The surface this binder covers runs from a proline-rich stretch near the target's N-terminus, past the start of a helix, to a pair of short strands joined by a glycine-rich loop. The target is the DNA-binding transcriptional regulator AlpA from Micromonosporaceae, possibly just one domain of it, and the binder is a nanobody.

Target sequence: MAELPPPDELVGAQEIGKLLGTAKGRTKQLMASRTFPEPYVRLAGGGVWLKSEVMAWAAKHRRPRPGSDEDDQA

Starting nanobody: QVKLQESGGGLVQPGESLTLSCAVSVRLANVVWIGWYRQAPGKQREMVASILIDDRTRYLDSVKGRFTVSRDNTKNTVKLQMNSLKPEDTAIYYCNAYIFSGGSINEYWGQGTQVTVSS

Computed backbone of the complex, before any changes:
């Protein structure tokens, strides 16, 4: 049974960048991935996601590996 | 500046009804979560009712069936209909909202409105 999300479960792109530890440009690239979760709601100024879905995605797609996917060029 | 303004509080007898309103100074389409909290003297603040942007709602167990939260996007208001009021419902009621702007979600509080149910 799904419970309603608490307010701190709702995140926009700025909060996602902090959760992923990535700069703005890299955050946009990651969020454009075909596997990135669908937003909970899409507003005129951008989407809002569930924090738990973003973190689950990150655990699956950002596992520790040598590679450029984790490197961020500012 | 974002402003939340509660109204509709007052003094009522047990069993009577009140409707609280929360006027929001930005479009409700950007309000992702809004809730009503209450605080009685000497007690901790507690969430009474909440409504998400998709109109799903949640209620404190002690108010289920008596209170109804709803939103009117055209009037930029969220309402709390309070029926069958009891003396234990006496409190200051606060509107609390999480509002999306600029890729970020920020929290805001109103000033509160007093509800008094005489014993």
């Amino acid at each position: 049974m799904a419970e309603l999300p608490p307010p701190d479960e709702l995140v926009g792109a700025q909060e996602i960048g902090k959760l992923l530890g990535t700069a703005k440009g890299r955050t946009k690239q990651l969020m454009a991935s075909r596997t990135f979760p669908e937003p909970y709601v899409r507003l005129a100024g951008g989407g809002v996601w569930l924090k738990s879905e973003v973190m689950a995605w990150a655990a699956k797609h950002r596992r520790p590996r040598p590679g450029s996917d984790e490197d961020d060029q500012a | 500046q974002v402003k939340l303004q509660e109204s509709g509080g007052g003094l009522v007898q047990p069993g009577e009804s009140l409707t609280l309103s929360c006027a929001v100074s930005v479009r409700l389409a950007n309000v992702v979560w809004i809730g009503w909290y209450r605080q009685a003297p000497g007690k901790q603040r507690e969430m009474v009712a909440s409504i998400l942007i998709d109109d799903r709602t949640r209620y404190l167990d002690s108010v289920k069936g008596r209170f109804t939260v709803s939103r009117d996007n055209t009037k930029n208001t969220v309402k709390l209909q309070m029926n069958s009021l009891k003396p234990e419902d006496t409190a200051i009621y606060y509107c609390n909202a999480y509002i999306f702007s600029g890729g970020s979600i920020n929290e805001y509080w109103g000033q509160g409105t007093q509800v008094t149910v005489s014993s």

Residues are numbered sequentially along each chain, without an antibody numbering scheme. All structures and outcomes described here are model predictions, and none comes from an experiment.

At the start, all three binder loops take part. In CDR1, Val32 rests on the target's Leu10 and Trp33 on its Pro7. CDR2 lies across target residues Leu4, Pro5, Tyr40 and Val41, while CDR3 reaches from Pro7 to the helix at Gln14 and Glu15 and the strands at Leu43 and Val48. Each round makes one mutation in the reference, meaning the best design so far.

Round 1 puts aspartate in place of the binder's Gly103, and the variant is predicted to bind less strongly. The glycine's backbone hydrogen-bonds to the backbone of target residues Ala13 and Gln14. The aspartate loses that pairing and only grazes the target's Gln14, Glu15 and Lys24. New packing elsewhere, of binder Val32 on target Val48 and binder Arg56 on target Tyr40, does not compensate. In this setting, the added side chain seems to unseat the loop from the helix.

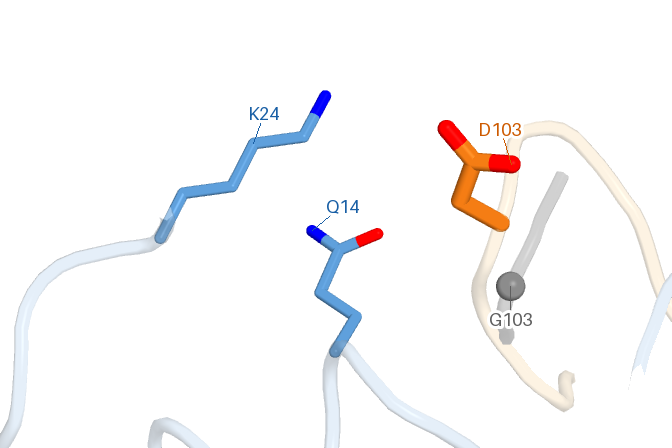
Aspartate in place of Gly103 near target Gln14 and Lys24, with the old side chain gray, the new one orange and target residues blue, as in all the close-ups. Throughout, dashed lines are the polar contacts of just the one model drawn; the description keeps to bonds found in a majority of the models.

Round 2 tries valine in place of Ile53 in CDR2, a change predicted to decrease the binder's affinity. Isoleucine packs against the target's Val41, and valine touches both Val41 and Leu43. The binder's Val32 also gains target Val48, and its Arg58 forms a salt bridge with target Glu3. These contacts do not explain the decline, a reminder that touching more residues need not mean fitting better.

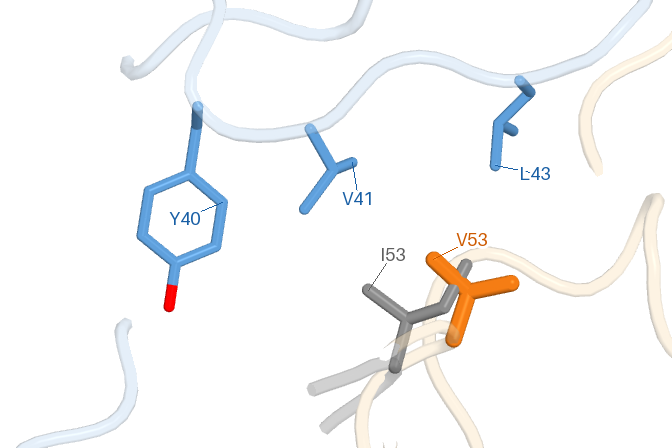
Valine in place of Ile53, with target Tyr40, Val41 and Leu43.

In round 3, with tyrosine in place of the binder's Arg56, the modeled affinity sinks far below the reference. The arginine lies against target Leu4 and hydrogen-bonds to target Tyr40. With tyrosine, the model finds no dependable arrangement of the complex, so there are no new contacts to interpret. A stiff ring may be a poor substitute for a long, flexible side chain here.

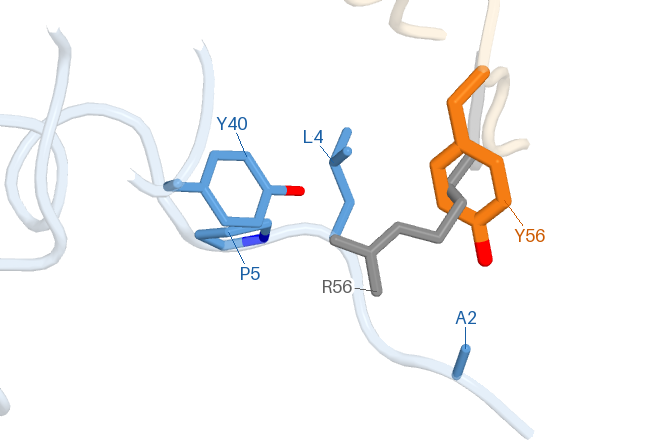
Tyrosine in place of Arg56, with target Ala2, Leu4, Pro5 and Tyr40.

Round 4 places leucine at Ile105 in CDR3, and modeling suggests that the binder roughly retains its affinity. Isoleucine packs on the target's Leu10, Val11 and Val48, while its backbone hydrogen-bonds to Glu15. Leucine keeps all of this except Val48, which the binder's Val32 now reaches. In CDR2, Ile53 gains packing on target Tyr40 as Arg56 loses its hydrogen bond to that residue. The exchanges appear to balance, and the reference keeps isoleucine.

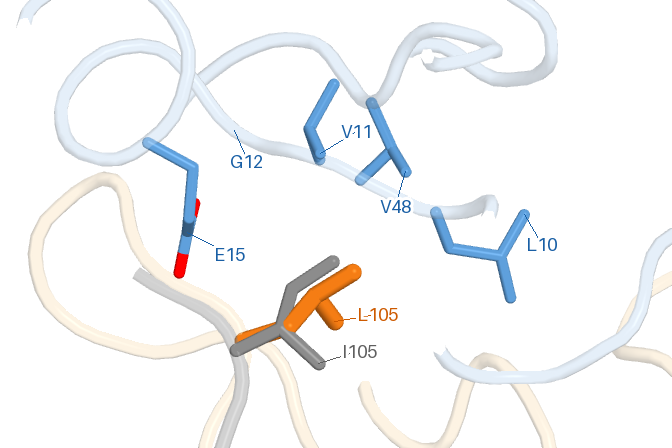
Leucine in place of Ile105, with target Leu10, Val11, Gly12, Glu15 and Val48.

With valine in place of the binder's Tyr98 in round 5, affinity is expected to fall sharply. The tyrosine packs against target Pro7, whereas the valine variant cannot be placed on the target with confidence. Aromatic rings make good partners for the ring of proline, and a short, branched side chain plausibly lacks the reach and flat face to do the same job.

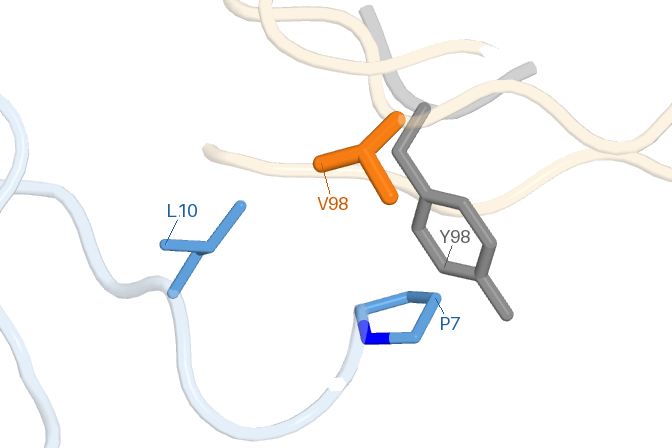
Valine in place of Tyr98, with target Pro7 and Leu10.

Round 6 brings phenylalanine in place of Thr57 in CDR2, and this variant is predicted to bind about as strongly as the reference. Both side chains merely brush the target's Leu4. The extra hydrophobic bulk apparently finds nothing to pack into, and the mutation is not kept.

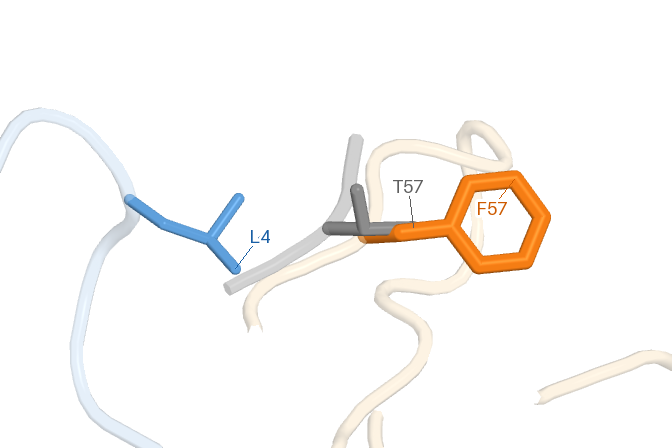
Phenylalanine in place of Thr57, with target Leu4.

In round 7, alanine in place of the binder's Asp54 decreases the computed affinity. Aspartate hydrogen-bonds to target Tyr40, but alanine makes no lasting contact with the target. The nearby binder residue Arg56 also loses its packing on target Leu4, although Val32 picks up target Val48. The aspartate may therefore both anchor the tyrosine and help position the rest of CDR2.

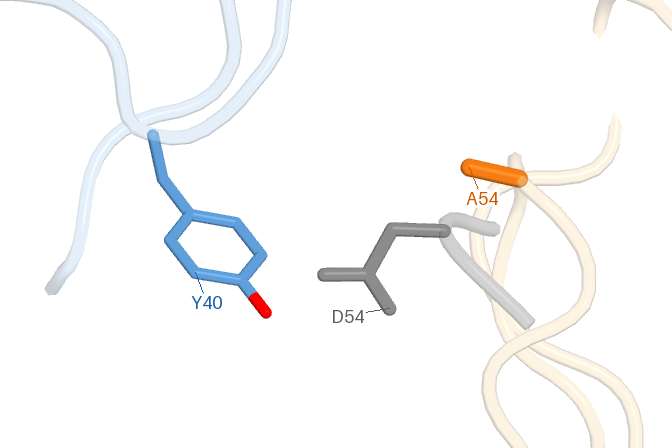
Alanine in place of Asp54, with target Tyr40.

Round 8 tests phenylalanine in place of Ser104 in CDR3, and the variant's predicted affinity drops well beneath that of the reference. Serine sits against the target's Gln14 and hydrogen-bonds to its Glu15. No reliable binding geometry emerges for the variant. Phenylalanine has no hydroxyl to offer the glutamate, and its bulk may be hard to accommodate so close to the helix.

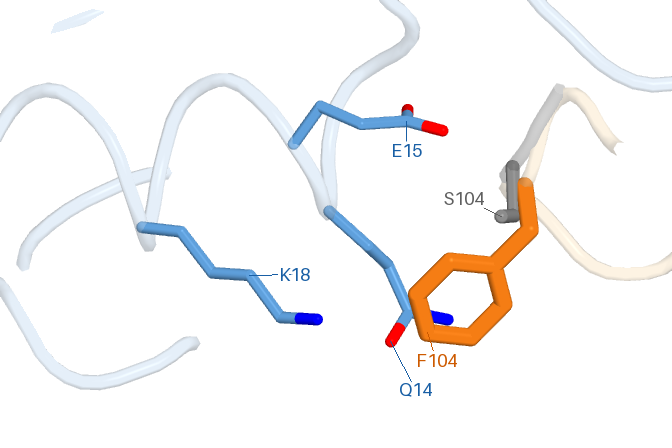
Phenylalanine in place of Ser104, with target Gln14, Glu15 and Lys18.

For round 9, with proline in place of the binder's Arg56, modeling points to a large loss of affinity. The arginine's contacts with target Leu4 and Tyr40 give way to a complex whose arrangement is uncertain. Proline restricts the backbone and has little reach. Since tyrosine also fares badly, and round 4 sheds the hydrogen bond at no evident cost, arginine's length and flexibility may matter more than that bond.

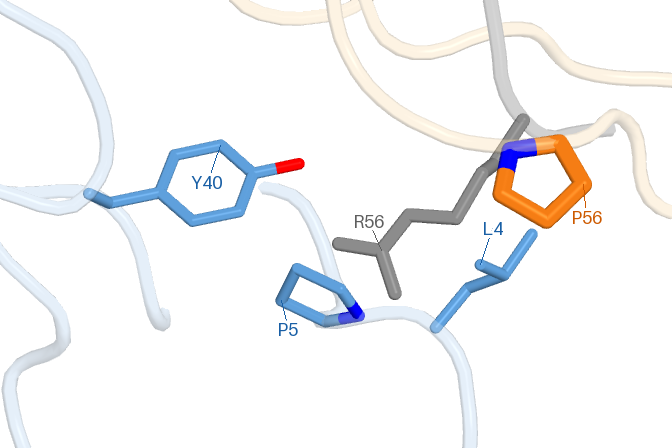
Proline in place of Arg56, laid onto the earlier design's pose, with target Leu4, Pro5 and Tyr40.

Given tryptophan in place of the binder's Phe100 in round 10, affinity is expected to decrease steeply. The phenylalanine nestles against target Leu43, Gly45, Gly46 and Val48, where the strands turn. The tryptophan variant settles into no convincing position. Glycines allow a ring to come very close to the backbone, and such a snug site may have no room for a larger ring system.

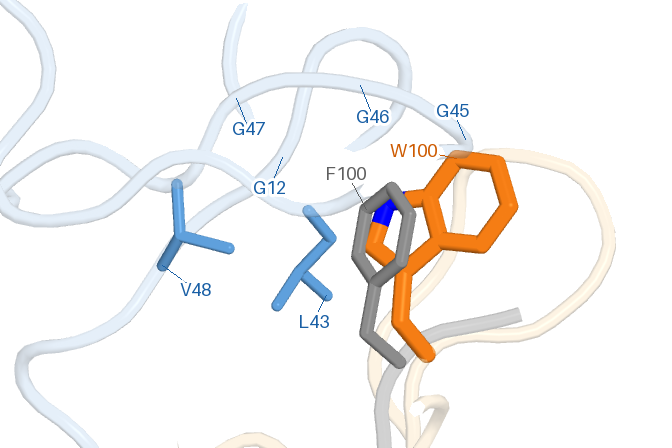
Tryptophan in place of Phe100, with target Gly12, Leu43, Gly45 to Gly47 and Val48.

Round 11 puts aspartate in place of Gly102 in CDR3, and the variant is predicted to bind more strongly. Glycine scarcely meets the target's Gln14, whereas the aspartate hydrogen-bonds to it through its own backbone. Because the bond comes from the main chain, the benefit may lie in loop shape: replacing a flexible glycine can favor a conformation that suits the target. The Asp102 design becomes the reference.

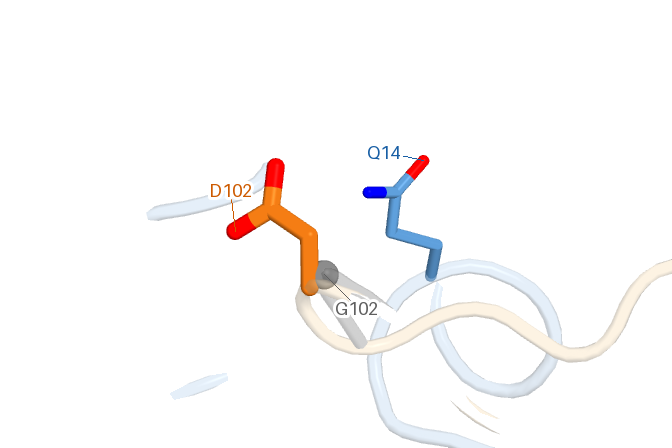
Aspartate in place of Gly102, with target Gln14.

In round 12, aspartate in place of the binder's Ser104 lowers the predicted affinity. It still packs on target Gln14, but the serine's hydrogen bond to target Glu15 is replaced by two negative charges close together. Repulsion is a likely contributor. Together with round 8, this suggests that the position suits a small, neutral hydrogen-bond donor.

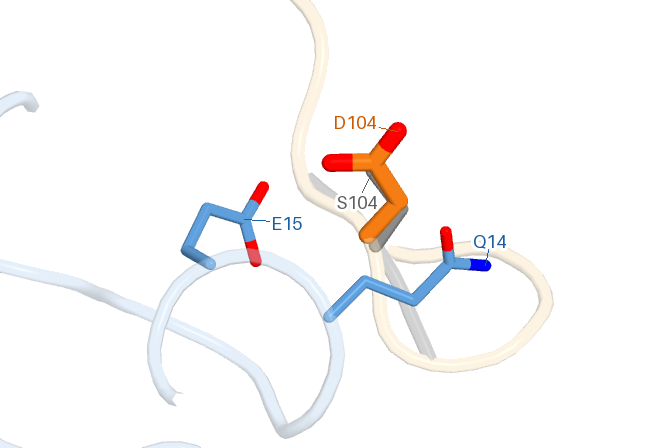
Aspartate in place of Ser104, with target Gln14 and Glu15.

Round 13 sets arginine in place of Leu52 in CDR2, and the computed affinity ends up far below the reference. In the reference, the leucine packs on target Leu4 and Pro5. Arginine leaves these to pack on and hydrogen-bond with target Tyr40. Meanwhile the binder's Asp54 and Arg56 both lose their bonds to Tyr40, and Arg56 comes off Leu4. The newcomer seems to abandon a hydrophobic patch and displace its neighbors from their partner.

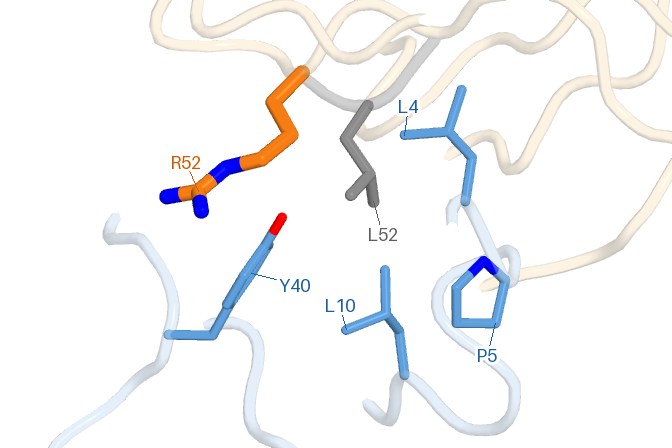
Arginine in place of Leu52, with target Leu4, Pro5, Leu10 and Tyr40.

Round 14 returns to aspartate in place of the binder's Gly103, now beside Asp102, and modeling suggests that the binder gains affinity. This time the aspartate preserves the glycine's backbone pairing with target Ala13 and Gln14. It also packs on Ala13 and forms a salt bridge with target Lys28. The only sequence difference from round 1 is Asp102, which plausibly shapes the loop so that the new side chain can reach the lysine. A mutation's effect can thus reverse with its neighbors. The design with both aspartates becomes the reference.

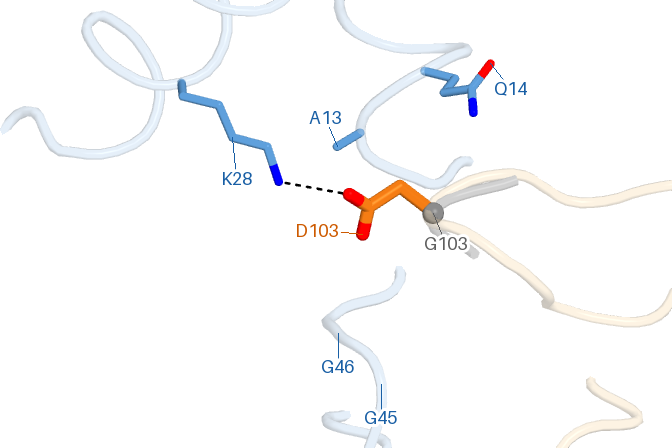
Aspartate in place of Gly103, with target Ala13, Gln14, Lys28, Gly45 and Gly46.

With valine in place of the binder's Ile105 in round 15, affinity is expected to increase. Valine retains the packing on target Leu10, Val11 and Val48 and the backbone bond to Glu15. The binder's Ile53 gains packing on target Tyr40, and Arg56 loses its hydrogen bond there, but the same exchange accompanies leucine in round 4 without benefit. The contacts leave the gain largely unexplained, though the smaller side chain may seat more comfortably. Val105 joins the reference.

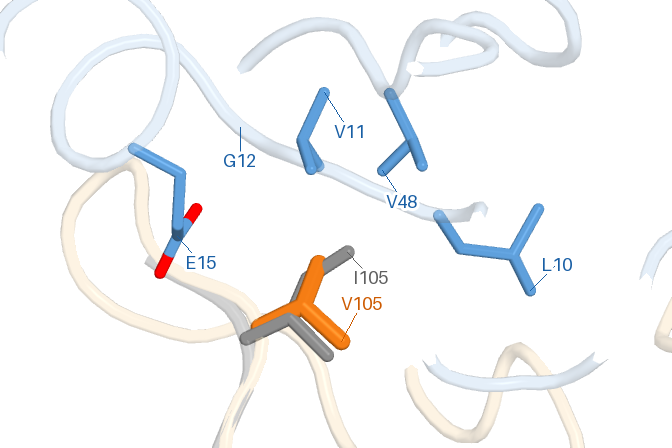
Valine in place of Ile105, with target Leu10, Val11, Gly12, Glu15 and Val48.

Round 16 tries arginine in place of the binder's Phe100, and the variant is predicted to bind much less strongly. Arginine still packs on target Leu43, Gly46 and Val48, and it hydrogen-bonds to the backbone of Gly45, where the ring used to rest. Other contacts shift, however. The binder's Leu52 trades target Pro5 for Tyr40, while Ile53 and Asp54 lose their hold on Tyr40. In CDR1, Val32 gains target Val48 and Trp33 gains target Leu10. A charged side chain in this nonpolar site appears to disturb the wider interface, and with round 10 it suggests that both size and chemistry matter.

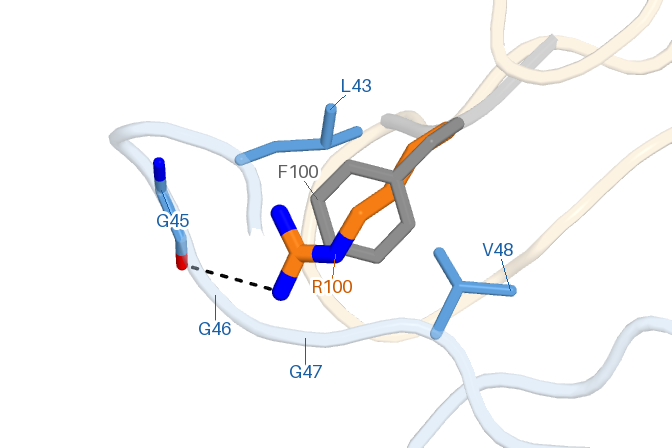
Arginine in place of Phe100, with target Leu43, Gly45 to Gly47 and Val48.

In round 17, glutamate in place of Trp33 in CDR1 greatly reduces the binder's modeled affinity. Tryptophan packs on target Pro7, whereas glutamate only skims Pro5, Pro7 and Leu10. The likely cost is the loss of a broad aromatic face, along with a charge placed beside nonpolar residues that cannot pair with it.

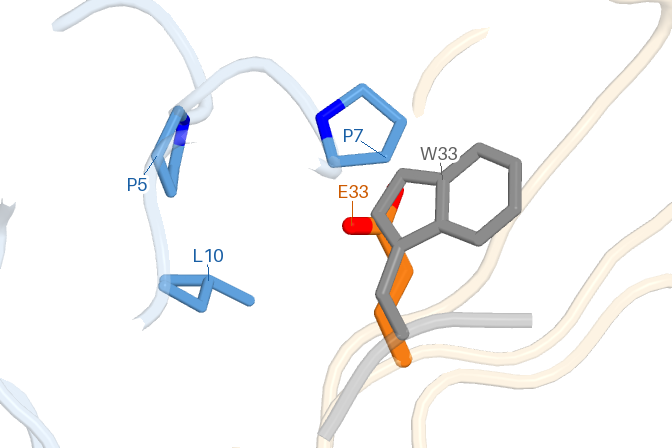
Glutamate in place of Trp33, with target Pro5, Pro7 and Leu10.

Round 18 puts phenylalanine in place of the binder's Tyr98, and the predicted affinity stays about level with the reference. Either ring packs on target Pro7. Set beside the valine of round 5, this implies that the ring matters and the hydroxyl contributes little. The reference keeps tyrosine.

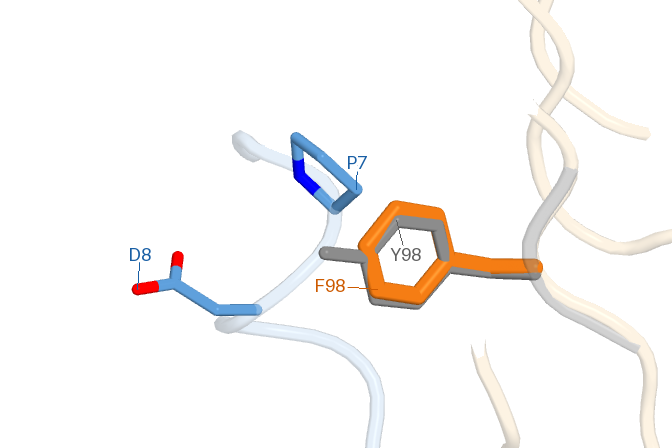
Phenylalanine in place of Tyr98, with target Pro7 and Asp8.

The best design overall is the one from round 15, carrying Asp102, Asp103 and Val105, all in CDR3. It is predicted to bind far better than the starting nanobody, and its interface is modeled with confidence.

Final nanobody: QVKLQESGGGLVQPGESLTLSCAVSVRLANVVWIGWYRQAPGKQREMVASILIDDRTRYLDSVKGRFTVSRDNTKNTVKLQMNSLKPEDTAIYYCNAYIFSDDSVNEYWGQGTQVTVSS

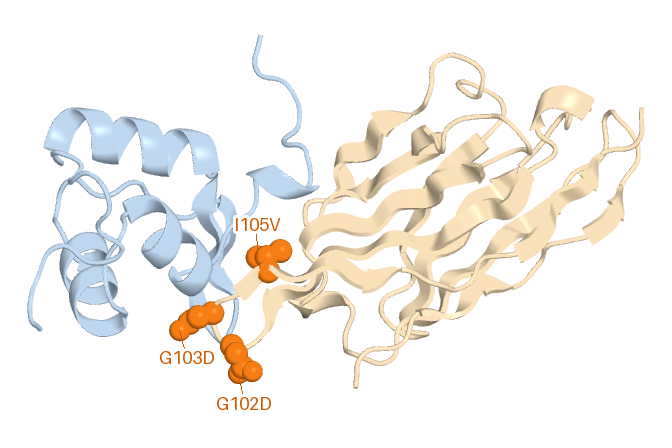
The whole final complex, with the target pale blue, the binder pale orange and the side chains that differ from the start as orange spheres.

For this target, the predictions favor well-fitted nonpolar side chains over the hydrophobic surface. The target's Pro7 wants aromatic partners: tryptophan at binder position 33, and tyrosine or phenylalanine at 98. The turn between target Leu43 and Val48 suits phenylalanine at 100, and the patch around target Leu10 and Val11 suits a compact aliphatic residue at 105, preferably valine. In CDR2, the favored set is Leu52 against target Leu4 and Pro5, Ile53 against Tyr40 and Val41, Asp54 bonded to Tyr40, and Arg56 along Leu4.

At the helix, the predictions favor backbone hydrogen bonds to target Ala13 and Gln14, a small donor such as the binder's Ser104 for Glu15, and aspartate at binder position 103 for Lys28, provided Asp102 accompanies it. They weigh against the charged replacements tried at binder positions 33, 52 and 100, a negative charge next to target Glu15, oversized rings at 100 or 104, tyrosine or proline at 56, and shortened side chains at 53, 54 or 98.